Interviewer: The target is pyridoxamine 5'-phosphate oxidase: MDSSEFQRALDASEELRITVTGRKTGREHSTPVWFVREGKAILLLPVSGSKNQWYKNVLKSNRIKISSGKLSLELSARPITDPKKVATVADKFRKKHGAADVKKYYSVFNAAVELTLP

The starting design is a 94-residue minibinder: SPPPTREDIIAARRFLTLRGYGFGADDEEPTEEEKEEIRKIMKEVKRFLRRALRDPNVPEEVKEKIRKNIEKIEKSPEKVEYEEVHEVVKLLSQ

Structure prediction before any mutation:
Amino acid sequence: MDSSEFQRALDASEELRITVTGRKTGREHSTPVWFVREGKAILLLPVSGSKNQWYKNVLKSNRIKISSGKLSLELSARPITDPKKVATVADKFRKKHGAADVKKYYSVFNAAVELTLP
Amino acid sequence: SPPPTREDIIAARRFLTLRGYGFGADDEEPTEEEKEEIRKIMKEVKRFLRRALRDPNVPEEVKEKIRKNIEKIEKSPEKVEYEEVHEVVKLLSQ
């Protein structure tokens, strides 16, 4: 797959679809999420922090599939728990999506996830 | 109420993305508090979907999906698949 095509699709979108493996059932679950892309990095910020279900599933599997339109990739996920790094991710979300909406919807800022495009 | 505007549709899509129930919940049963939150969310989703049914520009095949989602919400709001509702709202945003 041409990662430039995937990057352009992501840049045109407010959200991407993630697919994670259920930590107890092994079943796949898909959900839209907000994201921020910086170069080859894709940053995810769970709305409820470390209690978020998809975040807990990612901690178990360390794998995540991302999709935009017909394009998809399966990537290794790197959890971020350092408070300064999480705060930096949150600031990037405020810049892309607006501080008012981040304040409205996000309850806890104690975890993030970094994905790296090939 | 009038049909949703394009801005209303975008806001509803964002709401479902951000306030939707976290994925993987079948690995842990939602608490009673989480179930109540889901019911509140689905009440607002149902109100939005009813407004969308009044839009003459919405294709009938999309309206049928809307009616099916409203029916599911009315029967068991806490069991409705957020992805299914999000996909219908996504169709409205196109």

Where do they meet?

Designer: The binder's first helix lies against target strand residues Glu15, Pro32, Val33 and Trp34 and reaches Tyr105. The following loop meets the target around Arg23 and His29, while the fourth helix faces target Glu15 and Arg17. All structures and binding outcomes here are computed, not measured.

Interviewer: Binder loop residue Asp26 rests against target His29 and hydrogen-bonds to it. Could D26S cost the binder some grip?

Designer: No, the predicted grip tightens greatly, and the change is kept. Ser26 makes a backbone hydrogen bond to target His29 and touches Gln53, while binder Ala25 gains contacts with target Trp54 and Asn57. A smaller, uncharged residue may let the loop settle better.

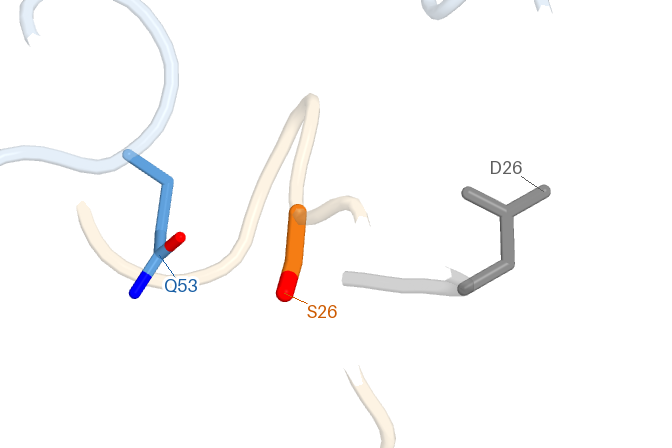
D26S near target Gln53, with the old binder overlaid on the new pose, the old side chain gray, the new one orange and target residues blue. Only one of the repeated predictions is pictured each time, with dashes for its possible hydrogen bonds; some don't hold up in repeat predictions, and the text doesn't count them.

Interviewer: In the binder's first helix, Thr17 hydrogen-bonds to target Glu15 and touches Pro32 and Val33, while Tyr21 only grazes the target. What is expected from T17K with Y21F?

Designer: Probably much weaker binding than the best design so far. No reliable pose emerges, so contacts cannot explain the drop, and neither change can be blamed alone.

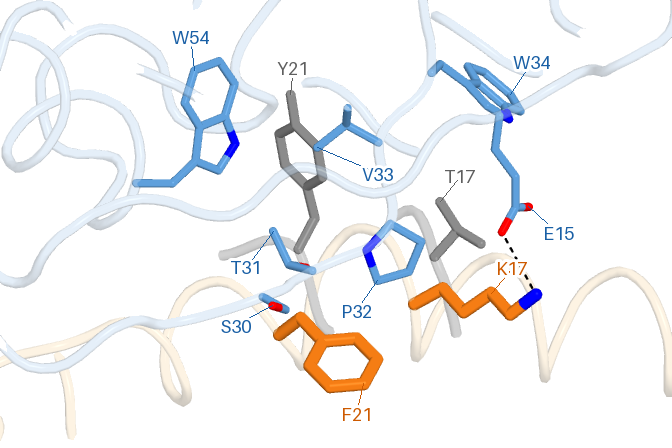
T17K and Y21F, with target residues including Glu15, Pro32, Val33 and Trp34.

Interviewer: Binder Phe15 just brushes target Tyr105. Does F15Y make the association less stable?

Designer: No, predicted stability is about the same, and Phe15 stays. The tyrosine sits against target Tyr105, and binder Leu18 touches target Val47, but the added hydroxyl seems to offer little.

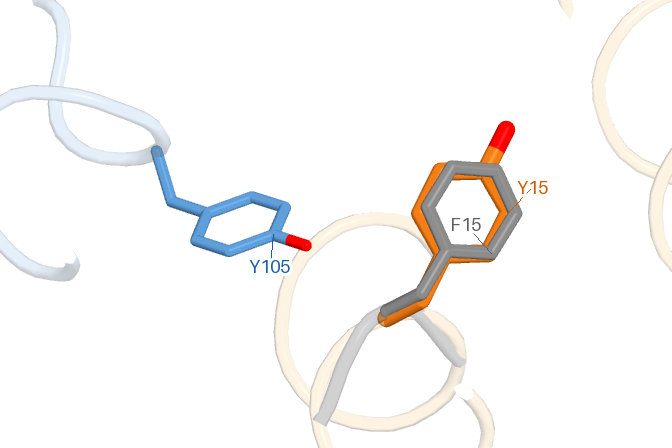
F15Y beside target Tyr105.

Interviewer: Binder Ile41, in the second helix, has no lasting target contact, while binder His86 hydrogen-bonds to target Glu15 and touches Pro32. Is binding lost with I41V and H86L?

Designer: Yes, predicted binding declines. Leu86 still touches target Pro32 but cannot make the hydrogen bond, and binder Lys90 pairs with target Glu15 instead. The cost could lie there or in the binder's own packing around position 41.

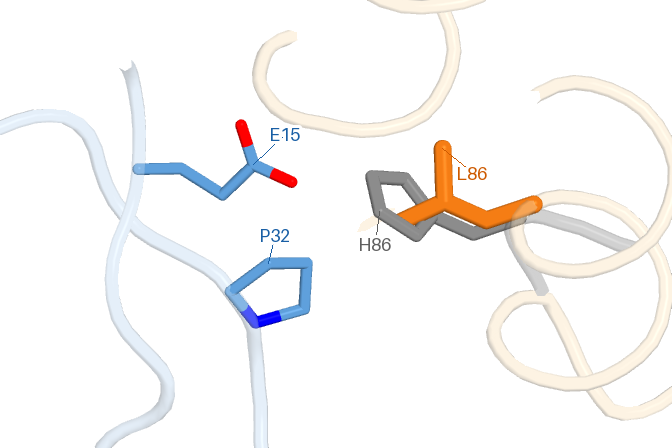
H86L with target Glu15 and Pro32.

Interviewer: Binder Arg14 forms salt bridges with target Glu14 and Asp101 and leans on Trp34. Binder Arg19 touches target Tyr105. Could R14I with R19L loosen the grip?

Designer: Yes, the modelled grip loosens sharply. Ile14 touches target Trp34 and Tyr105 but forms no salt bridges, and Leu19 makes no consistent contact. Removing positive charge near acidic target residues is a plausible cause, though the changes are not separated.

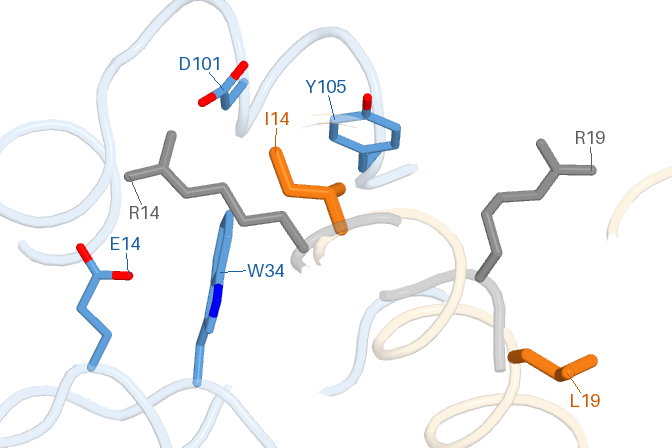
R14I and R19L with target Glu14, Trp34, Asp101 and Tyr105.

Interviewer: Binder Tyr21 skims target Thr31, Pro32 and Asn52. In the fourth helix, binder Glu83 forms a salt bridge with target Arg17. What is the expected outcome of Y21N with E83V?

Designer: Probably much improved binding, and both changes carry forward. Asn21 nestles among target Val33, Pro46, Val47 and Trp54, hydrogen-bonding to Asn52, Trp54 and the backbone of Leu45 and Val47. Binder Val83 lies against target Arg17 and Ser30. The gain comes despite losing the links from binder Arg14 to target Asp101 and the hydrogen bond from binder Thr17 to target Glu15. A compact amide seems to suit a pocket lined with backbone groups, but the valine may contribute too.

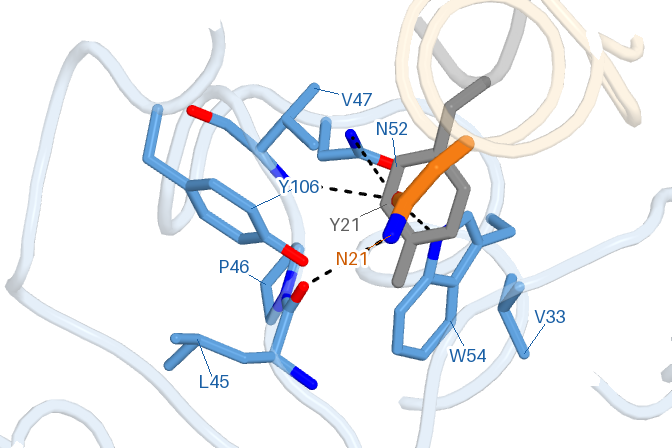
Y21N with target Val33, Leu45, Pro46, Val47, Asn52 and Trp54.

Interviewer: Ile10, in the binder's first helix, makes no regular target contact. Does I10R destabilize the association?

Designer: Yes, it is predicted to be less stable than with the best design so far. Arg10 finds no steady partner either. Binder Arg14 switches from target Glu14 to Asp101, and binder Phe15 and Thr17 lose some packing, so the harm may be indirect.

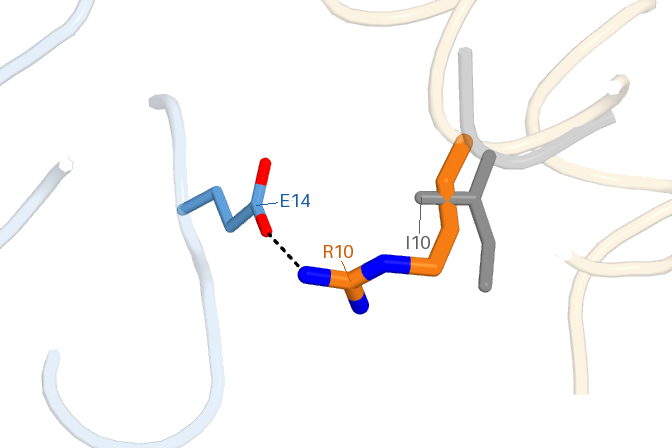
I10R with target Glu14.

Interviewer: Binder Thr17 touches target Glu15, Pro32, Val33 and Trp34, and binder Asn21 holds its hydrogen-bond network. Is binding lost with T17L and N21S?

Designer: Yes, computed binding falls. Leu17 keeps the same neighbours, but Ser21 retains only a backbone hydrogen bond to target Asn52, and binder Gly20 loses its bond to target Thr31. Serine is probably too short to span the pocket, although the leucine could share the blame.

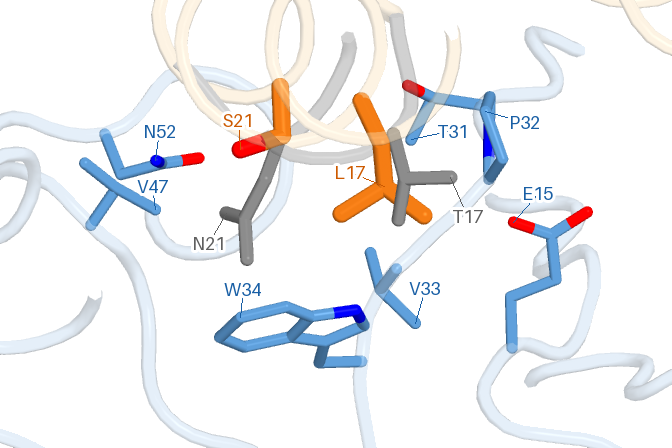
T17L and N21S, with target residues including Glu15, Pro32, Val47 and Asn52.

Interviewer: Binder Gly22, late in the first helix, scarcely reaches target Val47 and Asn52. Could G22K cost some grip?

Designer: No, the predicted grip tightens, making this the best design so far. Lys22 rests on target Val47, while binder Arg13 and Val83 add packing with target Glu15 and Thr31, respectively. Lysine's hydrocarbon stem probably covers surface that glycine leaves open.

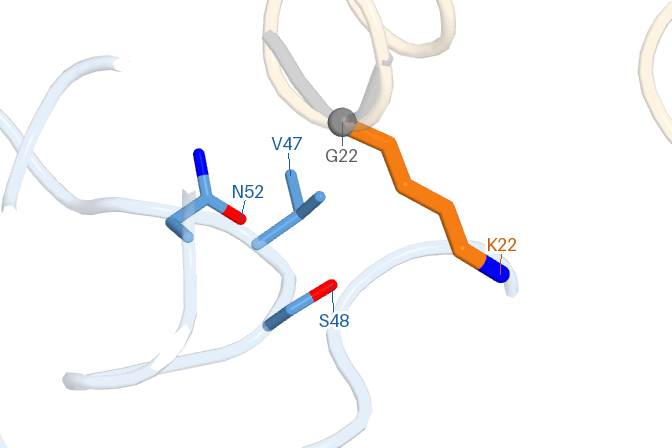
G22K with target Val47, Ser48 and Asn52.

Interviewer: Binder Gly20 makes a backbone hydrogen bond to target Thr31. What should we expect from G20M?

Designer: Greatly diminished binding is predicted. That bond disappears, Met20 gains no stable contact, and packing shifts along the helix. The close approach there probably leaves no room for a large side chain.

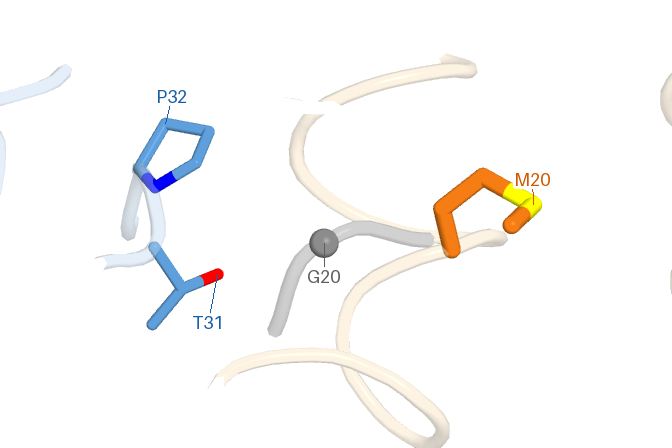
G20M with target Thr31 and Pro32.

Interviewer: Binder Phe15 now lies against target Tyr105. Does F15V make the complex less stable?

Designer: Yes, modelled stability drops. Val15 loses that contact, and binder Asn21 loses its links to target Val33 and Leu45. A short, branched side chain may both lack reach and suit the helix less well.

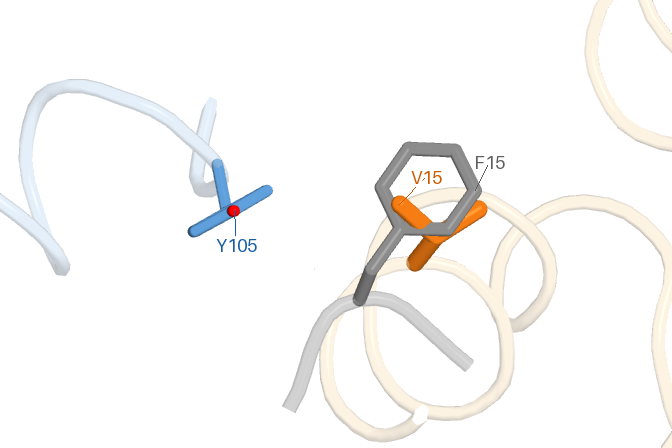
F15V beside target Tyr105.

Interviewer: Binder loop residue Glu28 forms salt bridges with target Arg23 and Lys24 and hydrogen-bonds to Gln53. Is binding lost with E28W?

Designer: Yes, binding is predicted to decline. Trp28 still lies against target Arg23 and Lys24, but the salt bridges and hydrogen bond go. Bulk apparently cannot replace negative charge at this basic patch.

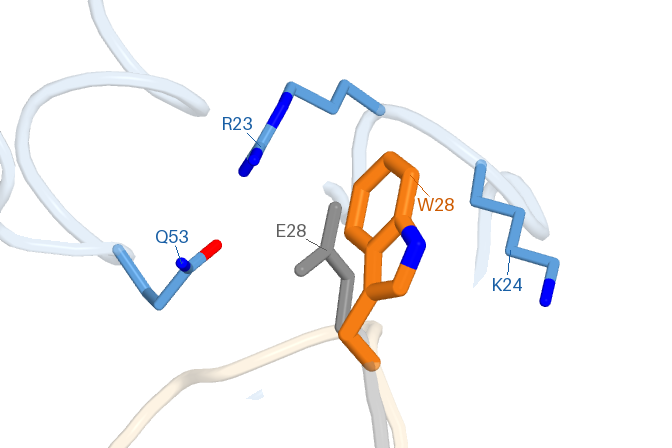
E28W with target Arg23, Lys24 and Gln53.

Interviewer: Binder Arg19 leans on target Tyr105. Could R19Y weaken the grip?

Designer: No, the computed grip stays much as before, and Arg19 remains. Tyr19 also touches target Tyr105, while binder Phe15 loses that contact. Either side chain at position 19 seems able to offer a flat face to the ring.

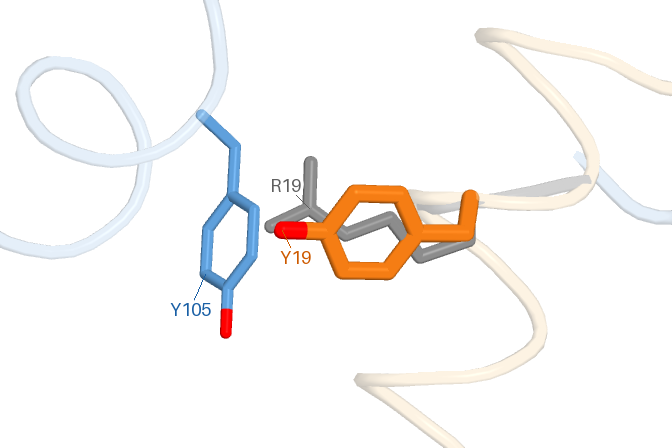
R19Y beside target Tyr105.

Interviewer: Binder Glu36, in the second helix, has no persistent target contact. What is expected when E36K accompanies R19Y?

Designer: Probably unchanged binding, so neither is kept. Tyr19 again meets target Tyr105, and binder Lys36 finds no target partner, which may be why reversing the charge matters little.

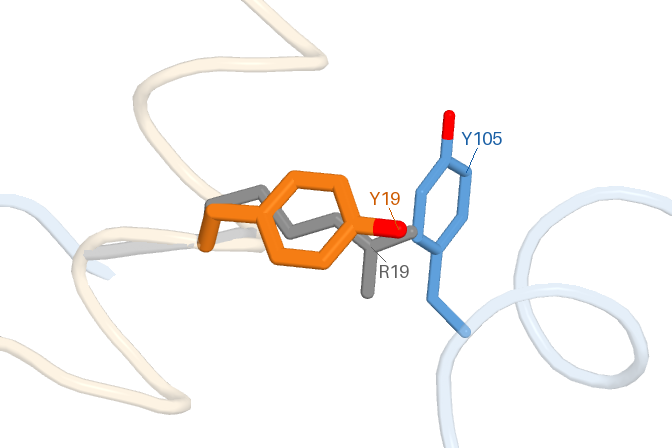
R19Y with target Tyr105.

Interviewer: Binder Asn21 is hydrogen-bonded into its pocket. Binder Ala25 touches target His29 and Thr31 and makes a backbone hydrogen bond to Asn57. Do N21P and A25P make the association less stable?

Designer: Yes, far less stable in the prediction. Pro21 merely grazes target Thr31, and binder Pro25 keeps its packing but loses the hydrogen bond. Binder Gly20 also lets go of target Thr31. Proline lacks a backbone amide hydrogen and can distort a helix, so either change could hurt.

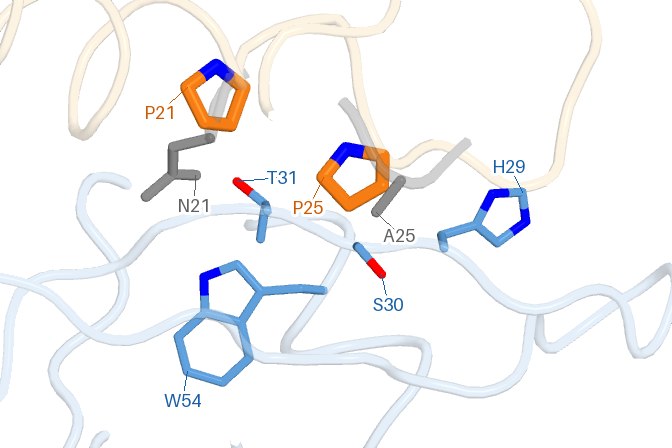
N21P and A25P with target His29, Ser30, Thr31 and Trp54, the old binder overlaid on the new pose.

Interviewer: Binder Lys22 rests on target Val47. Is binding lost with K22L?

Designer: No, predicted binding is preserved, and Lys22 stays. Leucine also covers target Val47, suggesting that packing matters more than charge here.

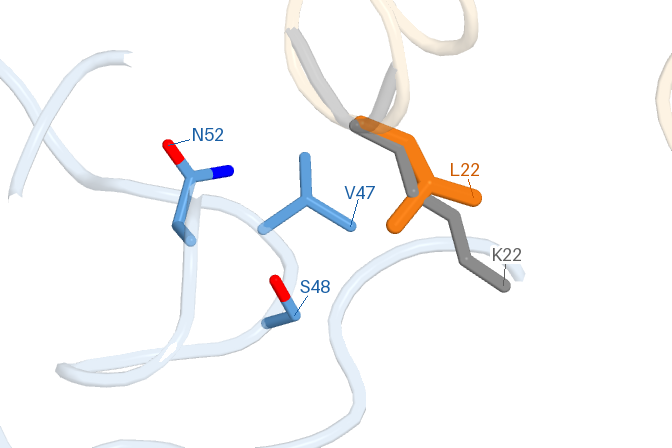
K22L with target Val47, Ser48 and Asn52.

Interviewer: Binder His86 touches target Pro32 and Glu15, hydrogen-bonding to the latter. Could H86S cost some grip?

Designer: No, the modelled grip is about the same, and His86 is retained. Ser86 hardly reaches either residue, but binder Tyr82, Glu87 and Lys90 pick up target Pro32, Arg17 and Glu15, respectively, which may compensate.

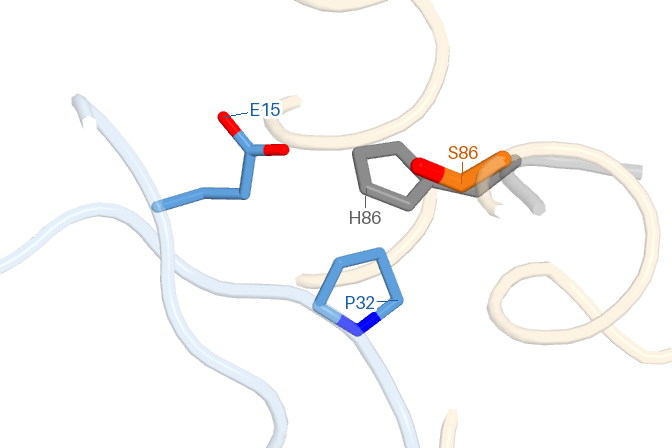
H86S with target Glu15 and Pro32.

Interviewer: Which design ranks best overall?

Designer: The one carrying D26S, Y21N, E83V and G22K. It is predicted to bind far better than the start, with a confidently modelled interface. Its sequence is: SPPPTREDIIAARRFLTLRGNKFGASDEEPTEEEKEEIRKIMKEVKRFLRRALRDPNVPEEVKEKIRKNIEKIEKSPEKVEYVEVHEVVKLLSQ

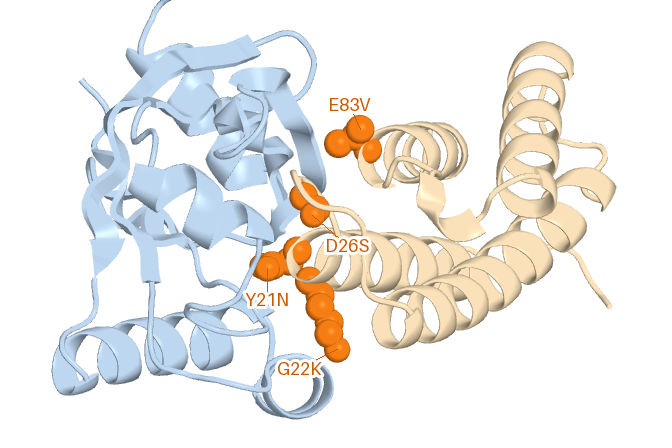
The whole final complex, with the target pale blue, the binder pale orange and side chains that differ from the start as orange spheres.

Interviewer: What does this target want from a binder?

Designer: The predictions favor an interface carried by the first helix and the following loop. On the helix, they favor glycine at 20 against target Thr31, asparagine at 21 in the pocket by target Asn52 and Trp54, and lysine or leucine at 22 over target Val47. An aromatic residue at 15 and arginine or tyrosine at 19 suit target Tyr105. Binder Thr17 and Leu18 cover target Trp34, while binder Arg13 and Arg14 pair with target Glu15 and Glu14.

In the loop, they favor serine over aspartate at 26, binder Asp27 hydrogen-bonding around target Thr25, and glutamate at 28 facing target Arg23 and Lys24. On the fourth helix, valine fits at 83, though it is only seen alongside Asn21, and 86 accepts histidine or serine.

They disfavor bulk at binder position 20, arginine at 10, valine at 15 and tryptophan at 28. Paired changes also caution, less specifically, against prolines at 21 and 25, shortening Asn21, lysine at 17, and replacing the arginines at 14 and 19 with aliphatic residues.